Mutating a minibinder against a Streptomyces RICIN domain-containing protein

Our target is a RICIN domain-containing protein from Streptomyces, possibly just one domain of it: MRVLSRVLIVVAGVALSSGHACPSVAVSQDASVLVTRTLKNLGTQGCLSDEGQDIAAVDECAAGSTRQQWDVSGPAIAQRLRNVATGQCLSDGGEGVAVMGPCGEPPHVEPASLWVGTGPEGARQFRNLVTGQCLAAIPGITVAVIGQCSDATNQQWGTAG

Our starting minibinder is: DGERYAEMARRMFRKTGDPNFKRIYDDFRRYRRANGRFDLDDPDFRAIARSYERLYRRYRRAQ

Folding the sequences together gives this model.
């Protein structure tokens, strides 16, 4: 005689819940990790640079240039981009211009120096917290700009170390 | 007009020696080469002009 065992039908189909791609665009960068990296524009192949006199520019990438090295810190919804050579932070200068300015300390952090970072490490977009506009490069032009956010490659930044 | 912006940037480079005025002058020249003219309503032109104006104001304030 076979004992009738009750098979508990585990709804293993519970795993049909969303193990799939998360719709979140937030990069999982840990806010406690200070990472020095270059910011290379995918549209122009230039690197973000602090050129002094509050000038933020996109120049030909130069290996070893500390003016093209950035400490990226903070949560994805409020990142700071601090230049290694100058200690200054990338900011929205208004009127479509990206600028360098002092990095503030809480509670005196200028909101224009905070960026929402989205997308994968090789193609990051940085949207300014105050203006909602995106950091961009213009082909053939070195001034770093702020423009309406789009999926254009000139608003995508590879964040290689 | 847009030609005046480029000339102002060149003069400020000669006056101050600040290489960022030369950068801005060269950006205006590249813009004109790429677009055939200065378009005052083009956001790309305006961004270069605003970079000039911000740098110029820094020198004015330092006086």

Every structure and binding change here is computed by a prediction model rather than measured.

Step 1. We begin with D44G+I48M in the binder's third helix, where D44 rests against target I138 and I48 against target I141. The predicted call: binding drops relative to the starting design, which stays our reference. M48 still meets I141, but G44 only grazes the two isoleucines. Glycine offers little surface and tends to loosen helices, though either mutation could be responsible.

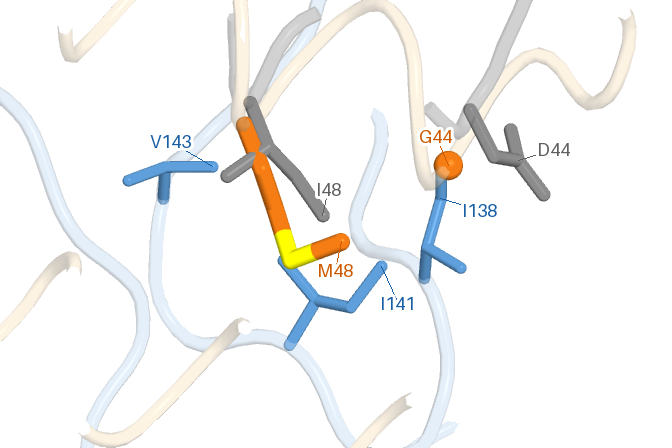
D44G+I48M near target I138, I141 and V143, with old side chains in gray, new ones in orange and target residues in blue. In every panel, a dashed line is a polar contact in that particular model; a bond that most other predictions lack is treated as absent in the text.

Step 2. R50A shortens a third-helix arginine that lies against target E95 and V97 and forms a salt bridge with E95. Next to the reference, this variant is predicted to bind better, and we carry it forward. Alanine touches both residues without the bridge. Perhaps that exposed charge pair does not repay the cost of immobilizing a long side chain.

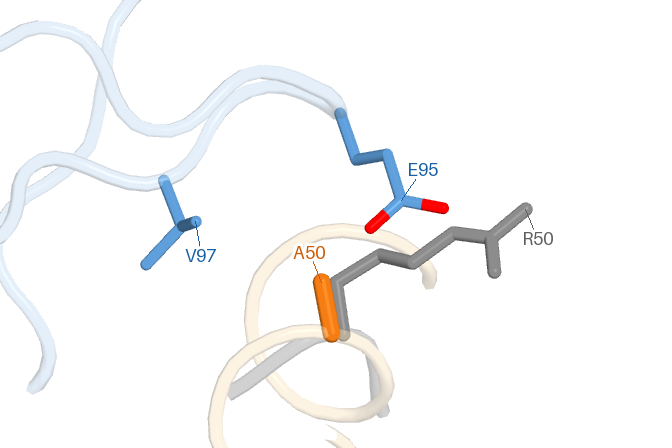
R50A beside target E95 and V97.

Step 3. Here is the binder carrying I48L, at the contact with target I141. It falls far short of the reference in predicted binding. Leucine meets target V143 instead, and binder N20 and R23 lose contacts with target E51. The two side chains are equally large, so shape probably matters: moving the branch seems to shift the wider interface.

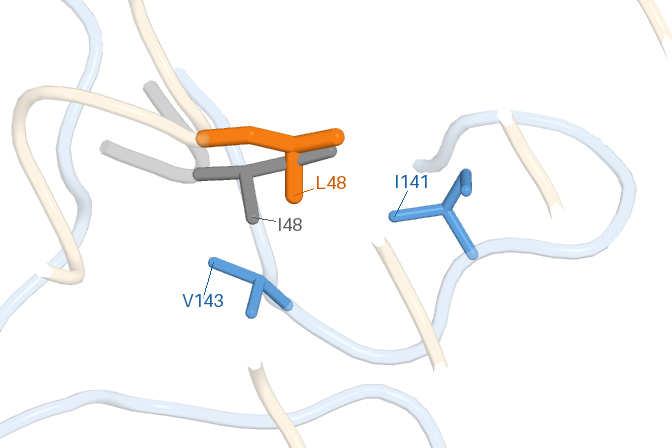
I48L with target I141 and V143.

Step 4. Now take L55I+R58K, farther along the third helix. Both original residues touch target Q53, and R58 also hydrogen-bonds to it and pairs with target D54. The model's call is much weaker binding. Lysine keeps the salt bridge and the new isoleucine meets target I55, but both leave Q53. That loss may be the cost, though we cannot separate the mutations.

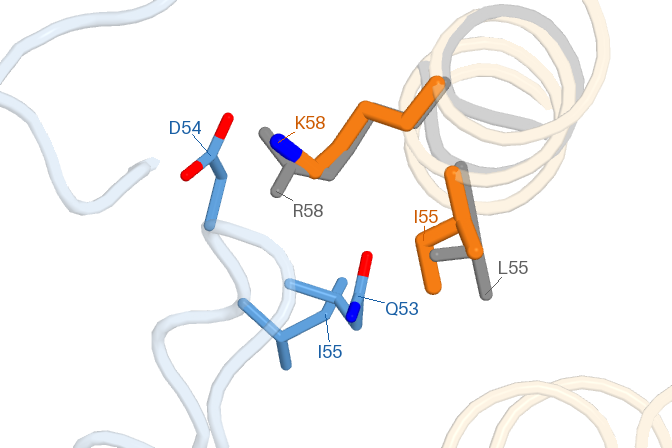
L55I+R58K near target Q53, D54 and I55.

Step 5. N20A+A50R restores the arginine at the site facing target E95 and V97, and trims a second-helix asparagine that touches target I55 and hydrogen-bonds to the backbone of target E51. Compared with the reference, the pair is expected to bind worse. A20 reaches only target Q53, R50 only E95, and binder R23 loses its salt bridge to E51. Undoing step 2 might alone explain the decline.

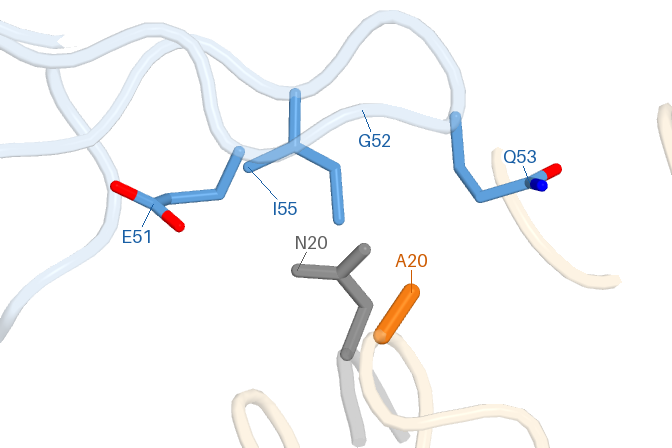
N20A among target E51, G52, Q53 and I55.

Step 6. This binder carries R58Y, replacing the arginine that engages target Q53 and D54. It underperforms the reference in the prediction. Tyrosine still leans on Q53 but makes neither the hydrogen bond nor the salt bridge. Positive charge probably helps here, although the lysine in step 4 suggests that it guarantees nothing.

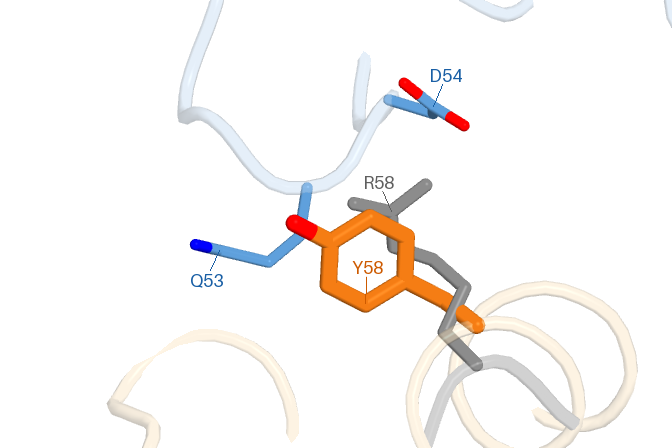
R58Y beside target Q53 and D54.

Step 7. Next comes D44W, a large ring in place of the aspartate against target I138. The predicted call: essentially no change, so the reference stands. Tryptophan keeps I138 and adds target V145, while contacts elsewhere come and go. This site apparently has room for bulk without rewarding it.

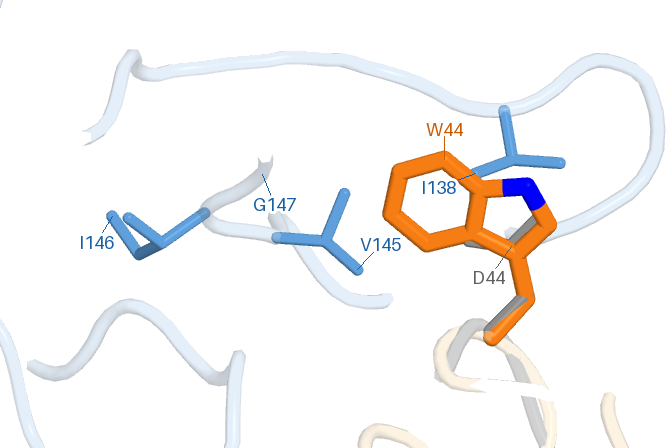
D44W with target I138, V145, I146 and G147.

Step 8. Y31D changes a second-helix tyrosine that only skims target I141. Beside the reference, its modelled binding is far worse. Aspartate skims I141 too, while binder A47 loses target V145 and binder A50 loses target E95. The direct contact explains little; perhaps the ring supports the binder's own packing, or charge is unwelcome near this hydrophobic patch.

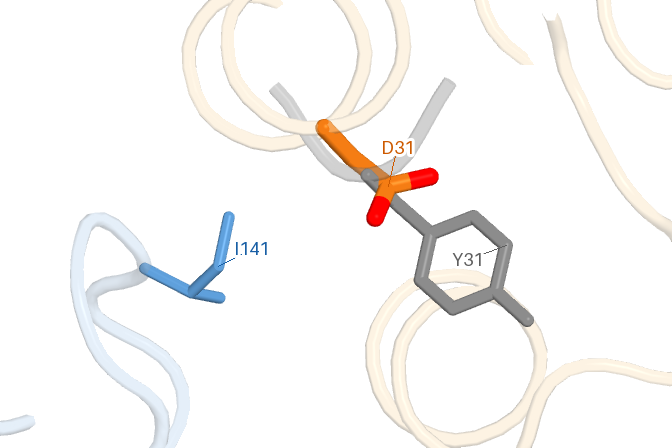
Y31D near target I141.

Step 9. Here we have R30A+A62S. In the reference, binder R30 just brushes target G140, I141 and T142, and A62, near the binder's end, has no lasting contact. The variant outperforms the reference in predicted binding and takes its place. Neither new residue makes a firm contact, but binder Y31 settles against I141, and binder D18 and N20 hydrogen-bond to target Q53 as R58 stops doing so. Removing the arginine may let the helix seat better, but neither mutation is tried alone.

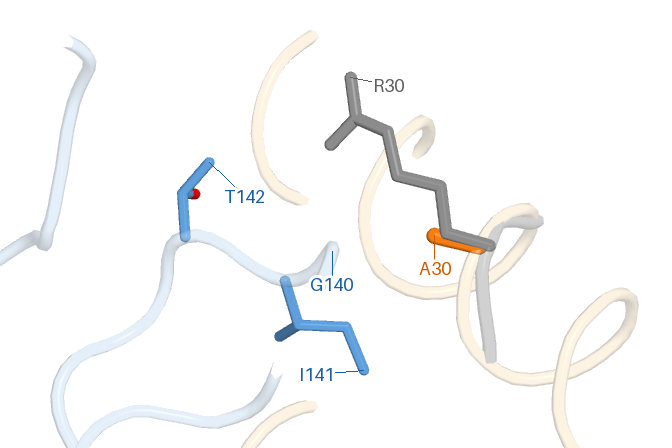
R30A beside target G140, I141 and T142.

Step 10. We turn to Y31R, with the tyrosine now resting on target I141. The computed call is a large loss of binding. Arginine hardly reaches I141, and binder N20 loses its hydrogen bond to target Q53. Both charges have now fared badly here, which suggests a need for an uncharged, perhaps aromatic, side chain.

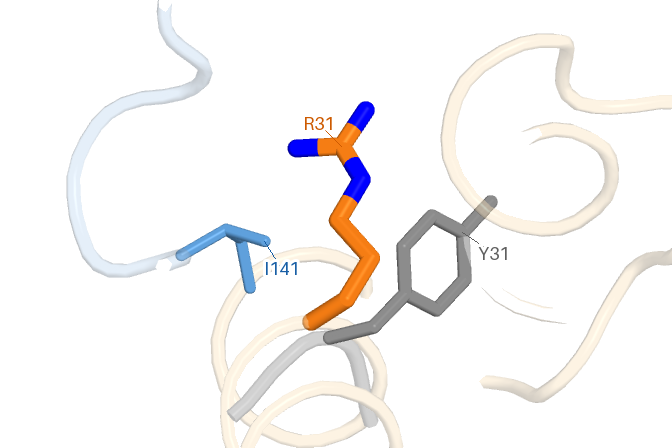
Y31R near target I141.

Step 11. A50V enlarges the alanine facing target E95 and V97. This variant and the reference are predicted to bind about equally well, and we keep alanine. Valine touches the same two residues, while binder A47 loses target V145. A compact nonpolar side chain seems sufficient.

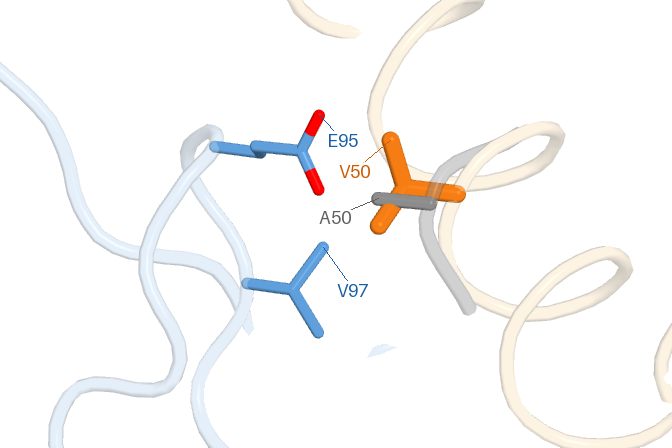
A50V beside target E95 and V97.

Step 12. This binder carries D44L, again at the contact with target I138. It roughly matches the reference in modelled binding, and aspartate stays. Leucine reaches both I138 and target I141, but binder Y31 loses I141 and binder A47 trades target V145 for G96. As with tryptophan, added hydrophobic contact may simply be offset elsewhere.

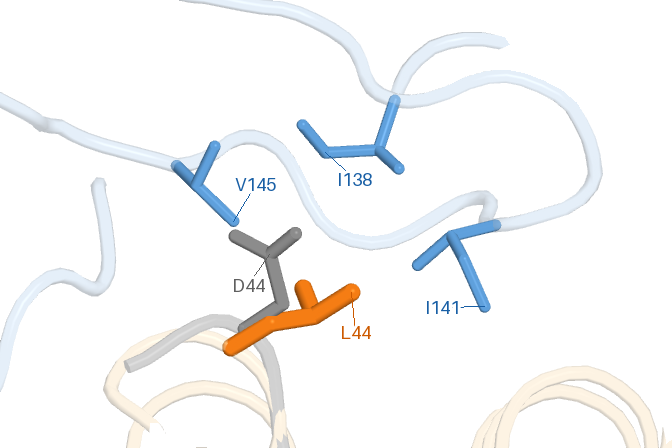
D44L with target I138, I141 and V145.

Step 13. Consider R10L+D18N. Binder R10, in the first helix, makes no persistent target contact, and D18, in a loop, hydrogen-bonds to target Q53. The predicted call: weaker binding. N18 keeps that bond and L10 stays clear of the target, yet binder N20 loses its hydrogen bonds to target E51 and Q53. The effect looks indirect, and we cannot assign it to one mutation.

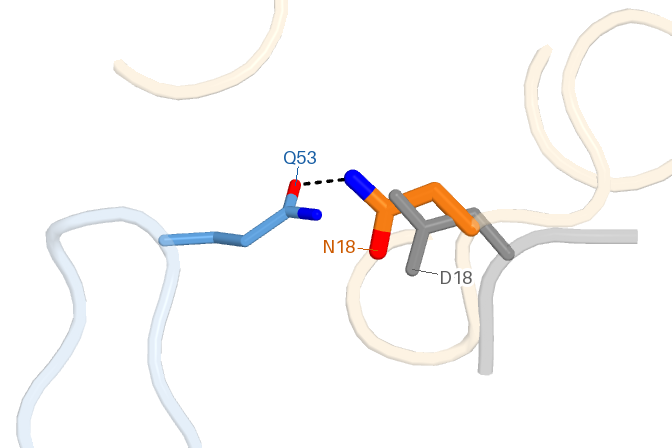
D18N beside target Q53.

Step 14. D27L replaces a second-helix aspartate that nestles against target I141 and T142, hydrogen-bonding to T142 and to the backbone of T142 and V143. Next to the reference, it is predicted to bind far worse. The model cannot place this binder reliably, so we have no new contacts to read. Leucine's side chain cannot accept hydrogen bonds, which probably removes an anchor on this target loop.

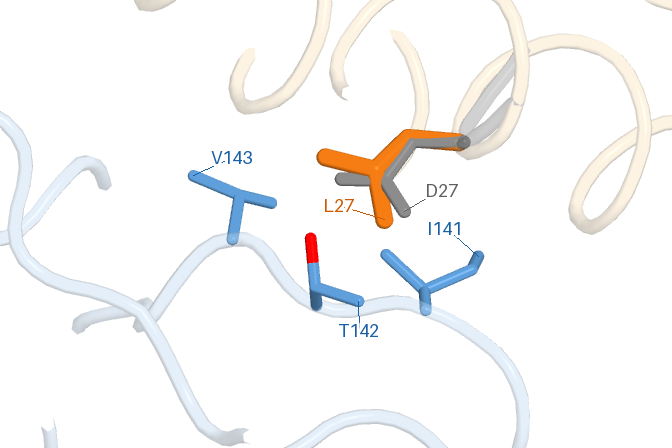
D27L laid onto the earlier design's pose, with target I141, T142 and V143.

Step 15. Here the binder carries R23K+R54D. R23, in the second helix, forms salt bridges with target E51 and D59 and a hydrogen bond with T142; R54, in the third, hydrogen-bonds to the backbone of target G93 and touches V99. The variant trails the reference by a wide margin in the prediction, with no dependable binding arrangement. Lysine may be unable to span three partners, and aspartate brings negative charge toward an acidic surface. Either could be to blame.

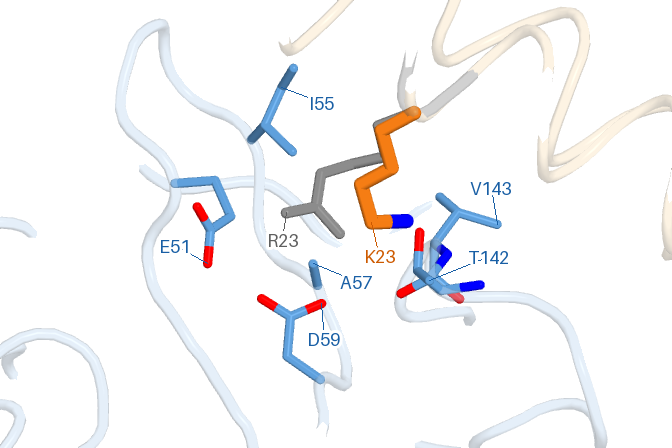
R23K laid onto the earlier design's pose, with target E51, D59, T142 and their neighbors.

Step 16. Now I48V+R54L alters the binder's contacts with target I141 and with target G93 and V99. The model's call is reduced binding. The shorter valine only grazes I141 and V143, while leucine keeps V99 but cannot bond to the G93 backbone. Both losses plausibly contribute.

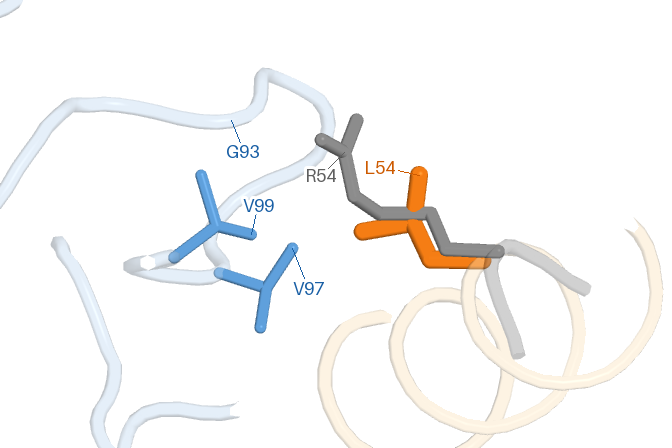
R54L with target G93, V97 and V99.

Step 17. In N20F+R54Q, we replace the asparagine that bonds to target E51 and Q53 and touches I55, along with the arginine at target G93 and V99. Against the reference, predicted binding is about the same, so neither mutation is kept. Phenylalanine lies against Q53 and I55, and glutamine preserves the G93 backbone bond while shifting to target V97. That bond may matter more than arginine's charge, although one mutation could be compensating for the other.

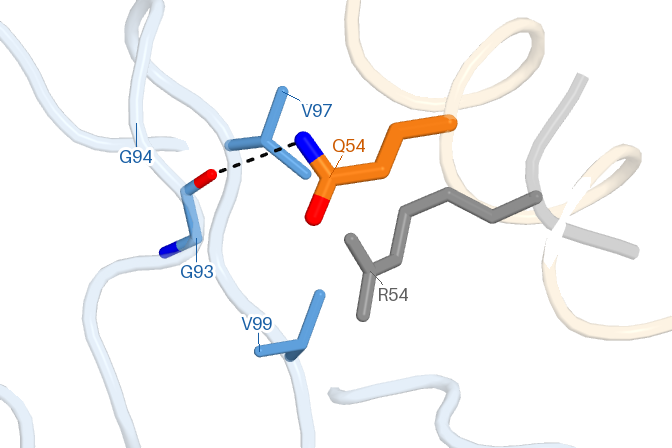
R54Q with target G93, G94, V97 and V99.

The best design overall is the reference from step 9, carrying R30A+R50A+A62S. It has a confidently modelled interface and is predicted to bind far better than the starting design.

Its sequence is: DGERYAEMARRMFRKTGDPNFKRIYDDFRAYRRANGRFDLDDPDFRAIAASYERLYRRYRRSQ

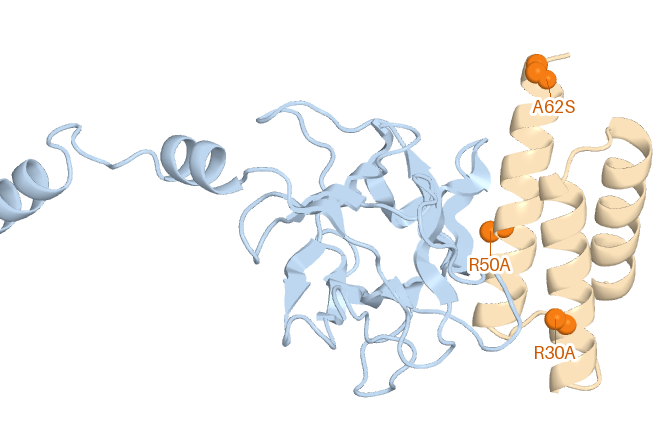
The whole final complex, with the target in pale blue, the binder in pale orange and side chains that differ from the start as orange spheres.

So what does this target want? The predictions favor an aspartate at binder position 27, bonding to the target's T142–V143 loop. Around target I141, they favor isoleucine at binder 48 and tyrosine at binder 31. They also support arginine at binder 58, beside target Q53 and D54, and, less certainly because it is never changed alone, arginine at binder 23, spanning target E51 and D59. Binder 54 seems to need a long hydrogen-bond donor for the target's G93 backbone. Binder D18, N20 and L55 surround target Q53, though their individual importance is unresolved.

Elsewhere, the predictions favor small side chains: alanine or valine at binder 50, and probably alanine at binder 30. Binder 44 accepts aspartate, leucine or tryptophan about equally. What they discourage is charge at binder 31, a hydrophobic replacement at 27, and the assumption that a similar side chain will serve at 48. Nor is every salt bridge worth keeping: predicted binding improves when the one to target E95 is removed.